Shaping an antibody Fv against the sporulation protein YabP

The surface this antibody covers on YabP, a sporulation protein from Eubacteriales, consists of several strands and their connecting loops, with hydrophobic side chains lying among charged ones. All structures and outcomes here are computed predictions, untested by experiment.

The target sequence is: MPQDKLNQMISHHLILQNREKLSVSGVEDVENFDDREIVIVTSHGKLTVTGSGLHMGRLSLDEGELAIEGIVDTLEYSADHDRRGFLSRLFG

The starting antibody is: VH: QVHLVQSGSELKKPGASVKVSCKASGYAFRFMQIKWVRQAPGQGLEWMGWIFARNGKPAYAQGFTGRFVFSLDTSVDTAFLEISSLKTEDTGIYYCATKEITPLSPGEFEFDDGKVWGRGTLVTVSS VL: QSVLTQPPSASGTPGQSVNISCSGSSSNIGRNSVYWYQQLPGTAPKLLIYRNDERPSGVPDRFSGSKSDTSASLAISGLRSEDEADYYCATYDNDTREDLFGGGTKLTVL

Structure prediction before any mutation:
């Protein structure tokens, strides 16, 4: 495979500071959020963030960036990330 | 600025149904979590539950899992509370509320913990 | 059963300070941010304090919040007659997975 096709994927990073601030890049959409759970569609899969007192700060859809604050308990990528689930999540 | 505009007062008889609307104006309706709050006459505030606009999935507080239904019409950025089989004890003011969303630039939003409240809808149930 | 406990009433005279307490548990106040709402007669609740001690724009600094362990407090200094209202604390409870309001405190300014 040409290296440039792999490099065309939007990079995706998580930066978690003190389990209280989470910066997410490669954000394509937010499917759900409340004080306990935030579900994020990223360039590298669906990410579920769980915790306490969670809230979104800044969201930039153009830059694909999301700031989350609150106590983070878990970070989980979907185990069922396949074409069926991915396509159904594209509906807004 | 997000604003929530609620439908007008309702006078109903026991056994009827009522549908309260909560129209959002502003930005990013699909990111809103619309919470519903009841206040009976002379009583405190009581969370009823919420609905997330992105997927229309409701969550109901204990005690509100029966006759109360949250729904959406995303074509007009509106949330609804429907109460069926009305009882006199359903009399009260029903509020909708959500988090403040501030647009910074096209496609960029800031969410903060500031709550935005509708002015409330008085529902009176009497024979 | 998770409960946020507030005194049902509080009072003071103009110029005094008053504290309104909110007692909870490790599953709610102990883990989550506390919010305070002011409700003037006949109006919707208004956010007064968020994230335990922060004020929205337009809320005067004579309103302050604090939290310690499983309790929170709203302090109002320099009481004015327009502060006569109902005050509610609110938070989230992780065990029941529900939002909570305190029972409310009716503040009278004498």
């Amino acid at each position: 495979m040409p290296q440039d096709k792999l490099n065309q994927m939007i990079s995706h990073h998580l930066i978690l500071q003190n389990r209280e601030k989470l910066s997410v890049s490669g954000v394509e959409d937010v499917e759900n959020f409340d004080d306990r759970e935030i579900v994020i569609v990223t360039s590298h899969g669906k990410l579920t963030v769980t915790g306490s007192g969670l809230h979104m700060g800044r969201l930039s859809l153009d830059e694909g960036e999301l700031a989350i604050e609150g106590i983070v308990d878990t970070l989980e990528y979907s185990a069922d990330h396949d074409r069926r689930g991915f396509l159904s999540r594209l509906f807004g | 600025q997000v604003h929530l505009v609620q439908s007008g007062s309702e006078l109903k008889k026991p056994g009827a149904s009522v549908k309260v609307s909560c129209k959002a104006s502003g930005y990013a309706f699909r990111f809103m979590q619309i919470k519903w709050v009841r206040q009976a006459p002379g009583q405190g505030l009581e969370w009823m539950g919420w609905i997330f606009a992105r997927n229309g999935k409701p969550a109901y507080a204990q005690g509100f899992t029966g006759r109360f239904v949250f729904s959406l019409d995303t074509s007009v950025d509106t949330a609804f509370l429907e109460i069926s089989s009305l009882k006199t004890e359903d009399t009260g003011i029903y509020y909708c509320a959500t988090k403040e969303i501030t647009p910074l630039s096209p496609g960029e939003f800031e969410f903060d913990d500031g709550k935005v409240w509708g002015r409330g809808t008085l529902v009176t149930v009497s024979s | 059963q998770s409960v946020l406990t507030q005194p049902p009433s509080a009072s003071g005279t103009p110029g005094q300070s008053v504290n309104i307490s909110c007692s909870g548990s490790s599953s709610n106040i102990g883990r989550n941010s506390v919010y305070w709402y002011q409700q003037l007669p006949g109006t919707a609740p208004k956010l007064l304090i968020y994230r335990n001690d922060e004020r929205p724009s337009g809320v005067p600094d004579r309103f302050s919040g604090s939290k310690s362990d499983t309790s929170a407090s709203l302090a109002i200094s320099g009481l004015r007659s327009e502060d006569e209202a109902d005050y509610y604390c609110a938070t989230y409870d992780n065990d029941t997975r529900e939002d909570l309001f305190g029972g409310g405190t009716k503040l009278t300014v004498l």

Numbering is sequential along each chain. The prefixes H: and L: mark the antibody's heavy and light chains, and residues without them, such as H55 and L59, belong to the target. Each variant is built on and compared with the reference, the best design so far.

The first variant changes R to T at position H:54 and D to Y at position H:113. The arginine forms a salt bridge with D29, and the aspartate rests against H55. The variant is predicted to bind about as tightly as the reference, which stays. The threonine loses the bridge and L:R51 leaves H55, while the tyrosine keeps its H55 contact and hydrogen-bonds to E69. Gains and losses may cancel.

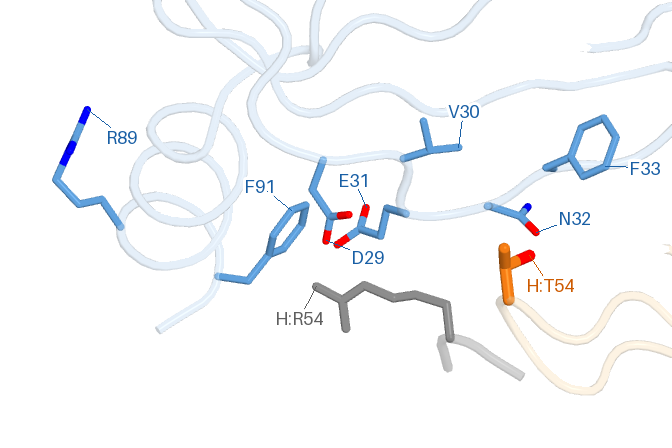
R to T at position H:54 near D29 to F33, with the old side chain gray, the new one orange and target residues blue. These views use one predicted model apiece and draw its polar contacts as dashes; the description keeps to bonds found in a majority of the models.

Next comes E to V at position H:110, in CDR-H3, where the glutamate only grazes G57 and R58. The predicted strength of binding grows, and this variant becomes the reference. Valine makes no more contact, and H:L104 loses its hold on R58, so the contacts do not explain the gain. Valine's preference for an extended backbone may help this segment pair with the target strand.

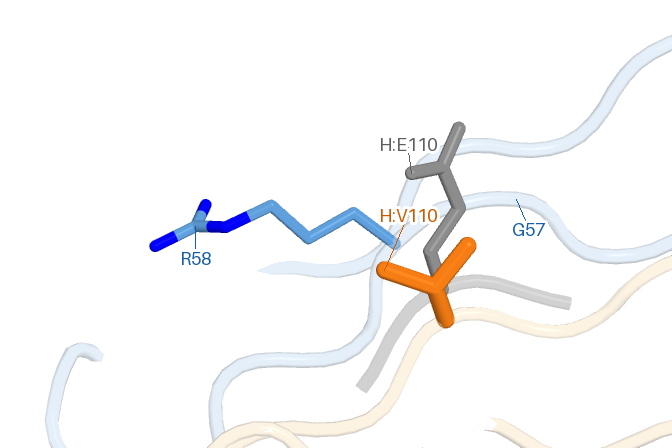
E to V at position H:110, beside G57 and R58.

F to Y at position H:52 is paired with F to L at position H:109. The first ring lies against N32 and F33, and the second residue forms a backbone hydrogen bond with L59. Binding drops in the model, and both changes are discarded. Those contacts survive and others appear around F33 and D34, but H:F111 separates from F33. That lost aromatic packing may matter, though either change could be responsible.

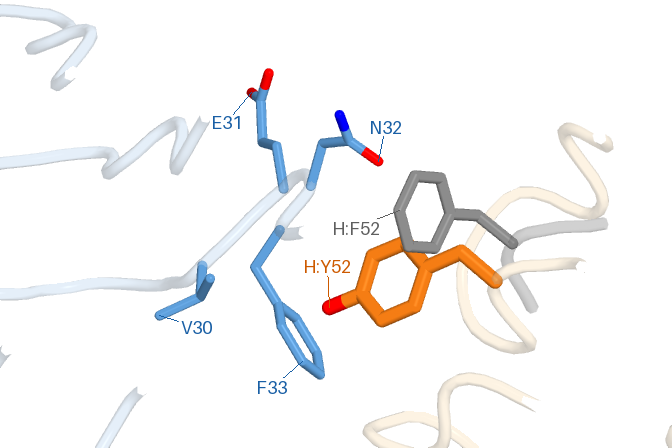
F to Y at position H:52, with V30 to F33.

In CDR-L3, R to E at position L:97 reverses the charge of a residue with no steady target contact. Predicted affinity is about level, so the reference stands. The glutamate forms a salt bridge with R36, but an exposed ion pair may barely repay the water it displaces.

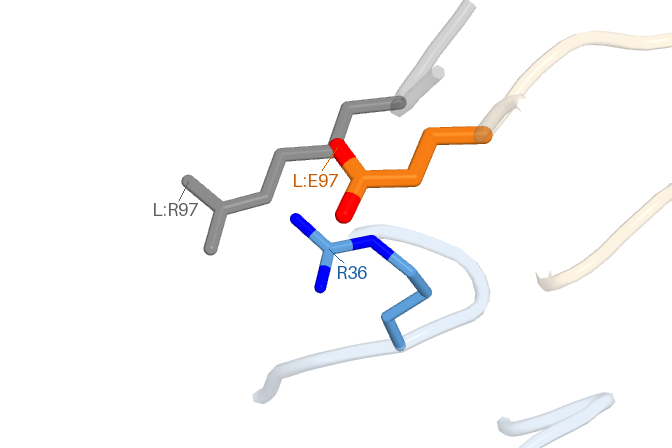
R to E at position L:97, beside R36.

S to E at position L:33 replaces a CDR-L1 serine that also lacks a steady contact. This variant is predicted to bind more tightly and becomes the reference. The glutamate only brushes G53 and H55. An acid near the histidine may be favorable, but the contacts are too faint to establish why.

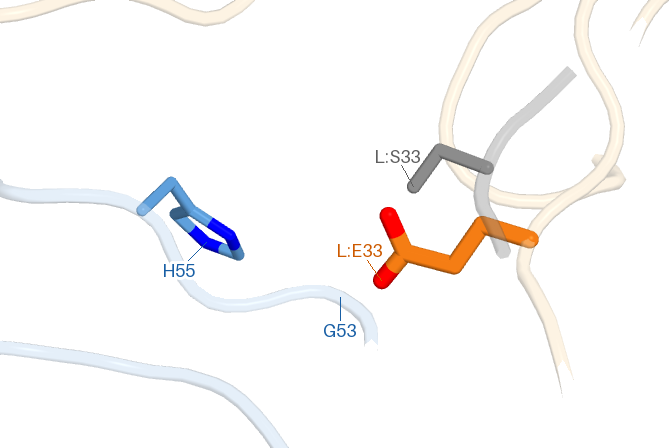
S to E at position L:33, near G53 and H55.

The next variant combines F to M at position H:52 with F to L at position H:111. The first ring covers N32, F33 and D34. The second sits against F33, M56 and L59, while its backbone bonds to G57. Computed binding strength shrinks sharply, and the variant is set aside. The antibody can no longer be placed reliably on the target. Aliphatic side chains may fill these sites less well than rings, although the two effects cannot be separated.

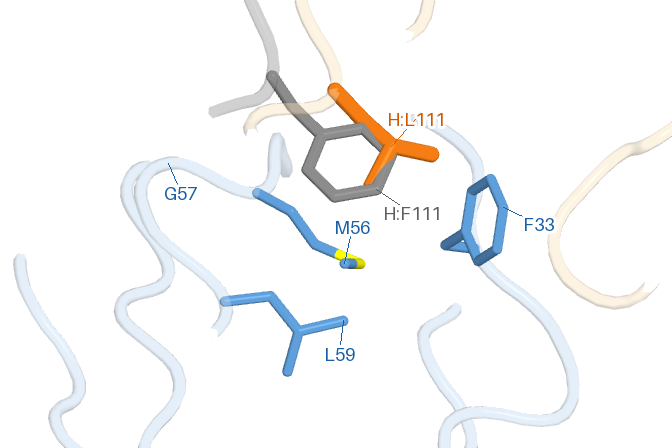
F to L at position H:111, with F33, M56, G57 and L59.

E to N at position H:108 replaces a glutamate that forms a salt bridge with R58, hydrogen-bonds to S60 and lies near the like-charged D62. Modelled binding falls steeply, so the glutamate stays. Asparagine hydrogen-bonds to S60 and D62 but loses the bridge. This suggests that pairing with R58 outweighs any repulsion from D62.

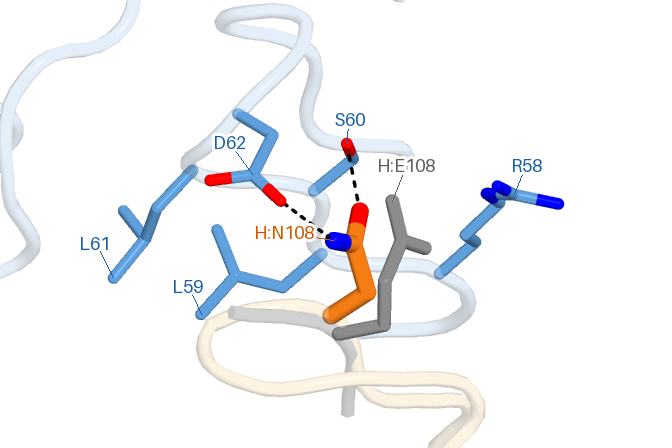
E to N at position H:108, along R58 to D62.

F to Y at both positions H:109 and H:111 adds hydroxyls to the rings that meet L59 and, for H:111, F33 and M56. Predicted affinity is far lower, and neither change is kept. No dependable binding arrangement emerges. Burying a hydroxyl without a partner is costly, which could be the problem at either position.

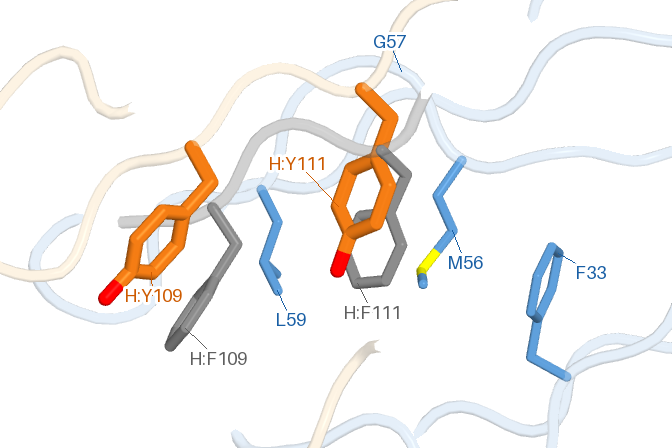
F to Y at positions H:109 and H:111, with F33, M56, G57 and L59.

F to N at position H:52 removes the ring from N32, F33 and D34, while V to E at position H:110 restores the original glutamate near G57. The variant is predicted to bind much less tightly and is dropped. Asparagine trades the ring's packing for hydrogen bonds to N32 and the E31 backbone. These may be poor substitutes, but undoing the earlier valine gain probably contributes too.

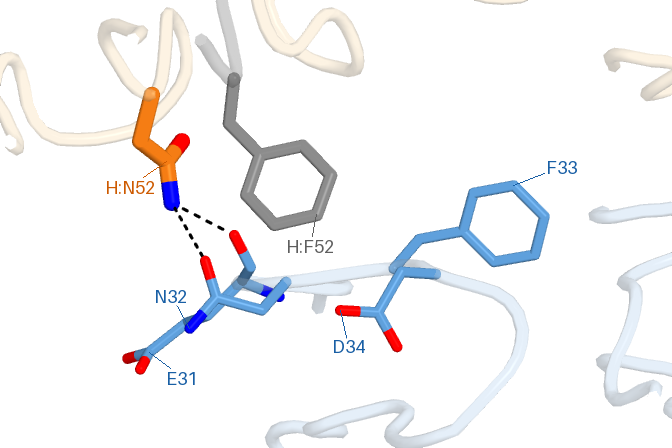
F to N at position H:52, beside E31 to D34.

In CDR-H1, F to L at position H:31 alters a residue that leans on L59. The predicted strength of binding shrinks greatly, and phenylalanine is retained. The antibody's placement becomes uncertain. With only one change made, the likely lesson is that hydrophobicity alone is insufficient here and a larger, aromatic surface is needed.

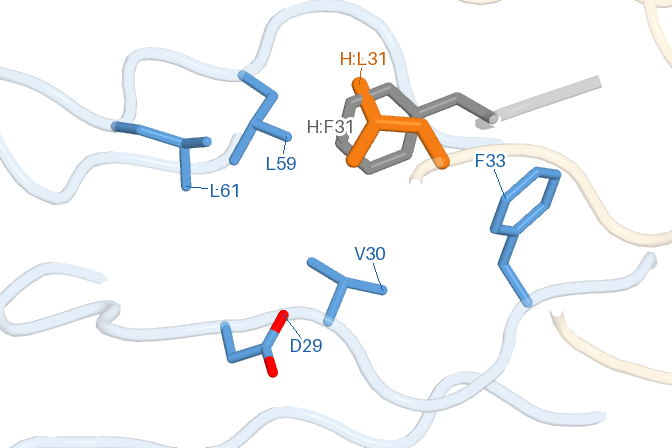
F to L at position H:31, with V30, F33, L59 and L61.

G to N at position H:107 adds a side chain to a residue whose backbone bonds to L61. Binding rises in the model, giving a new reference. Asparagine keeps that bond, nestles against L61 and D62, and hydrogen-bonds to D62. A small amide seems well matched to this acidic loop.

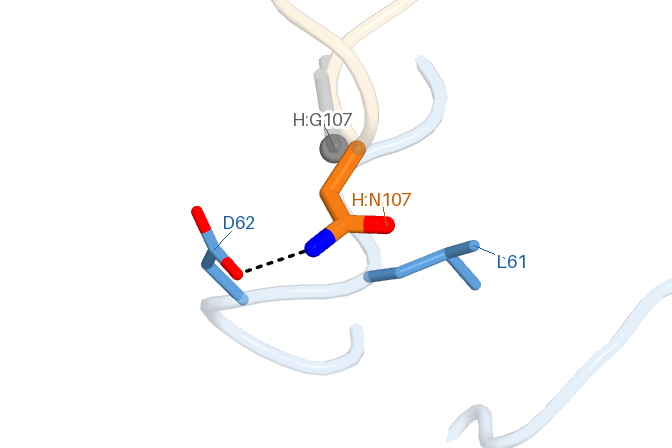
G to N at position H:107, beside L61 and D62.

N to F at position H:107 then replaces that amide, and its bond to D62, with a ring. Predicted affinity is down, so asparagine stays. Phenylalanine keeps the backbone bond and touches D62 but cannot hydrogen-bond to its carboxylate. H:F31 also loses L61, and H:E108 its bond to S60. The position appears to favor polar fit over bulk.

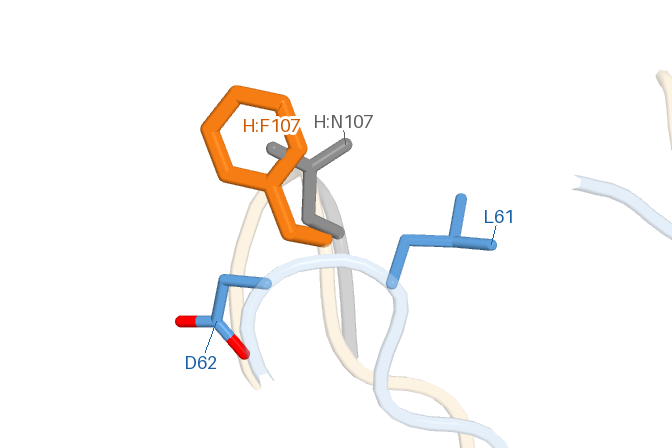
N to F at position H:107, beside L61 and D62.

D to R at position H:112 accompanies Y to A at position L:92. The aspartate has no steady target contact, and the tyrosine lies against R36. The variant is predicted to bind more tightly, and both changes enter the reference. The arginine makes no steady contact either, while alanine touches D35 and R36. L:N32 gains a bond to the G53 backbone, L:N94 reaches R36, and L:R51 exchanges its H55 bond for a salt bridge with E69. The smaller side chain may let the light chain settle, but neither change is tested alone.

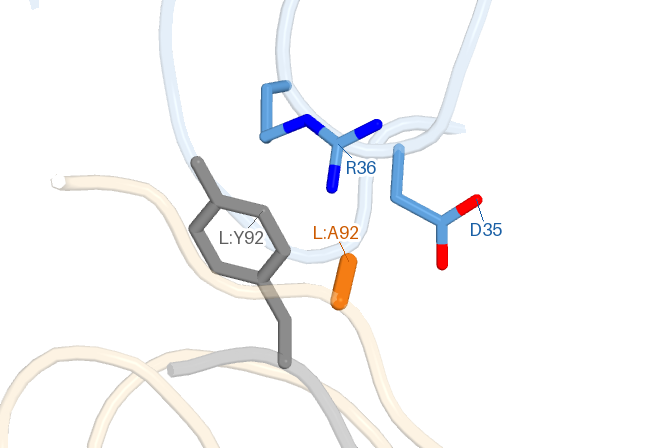
Y to A at position L:92, beside D35 and R36.

F to W at positions H:31 and H:111 enlarges one ring touching L59 and L61 and another touching F33, M56 and L59. Computed binding strength grows, and this variant becomes the reference. Both tryptophans keep these contacts, and H:W31 also reaches V30. H:E108 and H:V110 now press against R58, while a few contacts elsewhere lapse. Fuller coverage of the hydrophobic patch is a plausible reason, with credit belonging to the pair.

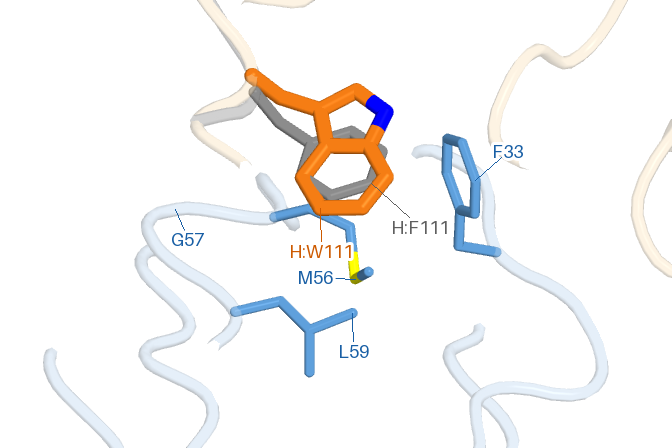
F to W at position H:111, with F33, M56, G57 and L59.

E to A at position L:98 trims a residue whose backbone hydrogen-bonds to R36. Modelled binding holds roughly steady, and the reference is unchanged. Alanine only skims R36, but L:D99 no longer sits near the like-charged D35, which may offset the lost bond.

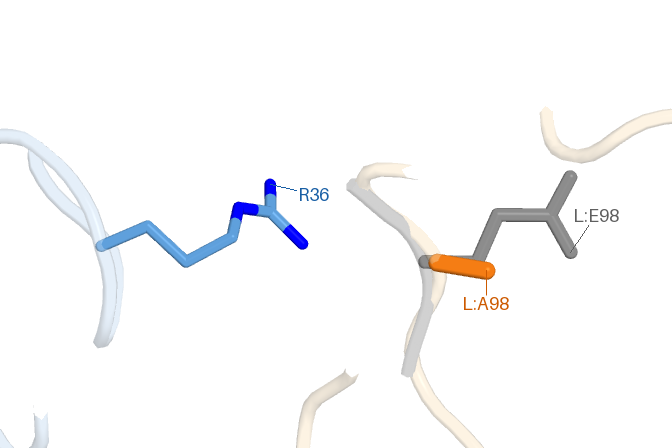
E to A at position L:98, beside R36.

R to L at position L:31 replaces an arginine that contacts S52 and forms a salt bridge with D73. Predicted affinity is about the same, and arginine is kept. Leucine preserves the backbone bond to S52 but loses the bridge, which therefore seems to add little.

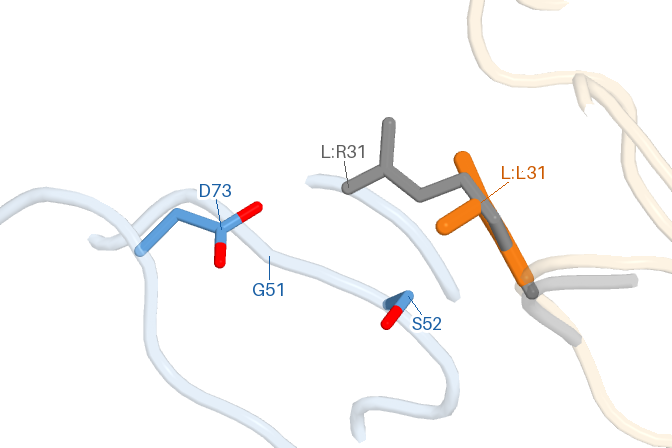
R to L at position L:31, with G51, S52 and D73.

The best design overall carries H:W31, H:N107, H:V110, H:W111, H:R112, L:E33 and L:A92. It is predicted to bind far more tightly than the starting antibody, with a confidently modelled interface in which L:E33 hydrogen-bonds to H55.

Its sequence is: VH: QVHLVQSGSELKKPGASVKVSCKASGYAFRWMQIKWVRQAPGQGLEWMGWIFARNGKPAYAQGFTGRFVFSLDTSVDTAFLEISSLKTEDTGIYYCATKEITPLSPNEFVWRDGKVWGRGTLVTVSS VL: QSVLTQPPSASGTPGQSVNISCSGSSSNIGRNEVYWYQQLPGTAPKLLIYRNDERPSGVPDRFSGSKSDTSASLAISGLRSEDEADYYCATADNDTREDLFGGGTKLTVL

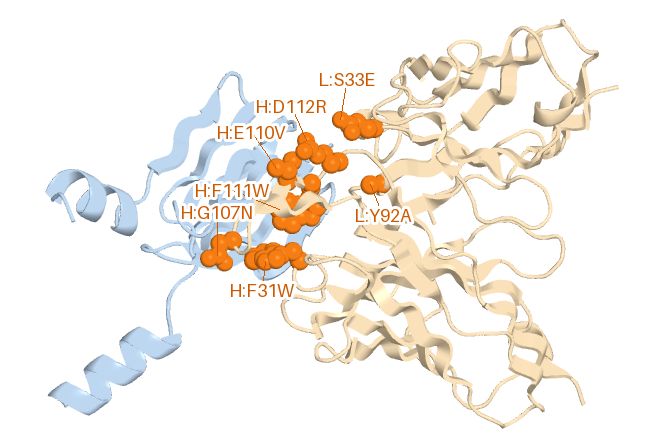
The final complex, with the target pale blue, the antibody pale orange and side chains that differ from the start shown as orange spheres.

Against YabP, the predictions favor large aromatic side chains over V30, F33, M56, L59 and L61, best supplied here by tryptophans at H:31 and H:111 together. They favor a CDR-H3 backbone paired with G57, L59 and L61, carrying asparagine at H:107 for D62, glutamate at H:108 for R58 and valine at H:110. Glutamate at L:33 suits the region near H55, and alanine at L:92 is favored in combination with arginine at H:112.

The predictions argue against leucine at H:31, a neutral amide at H:108 and phenylalanine at H:107. Phenylalanine is the safer choice at H:52 and H:109, and leucine or tyrosine at H:111 is suspect, although that evidence comes from paired changes. Salt bridges from L:97 to R36 and from L:31 to D73 appear to matter much less than the aromatic packing and the bridge to R58.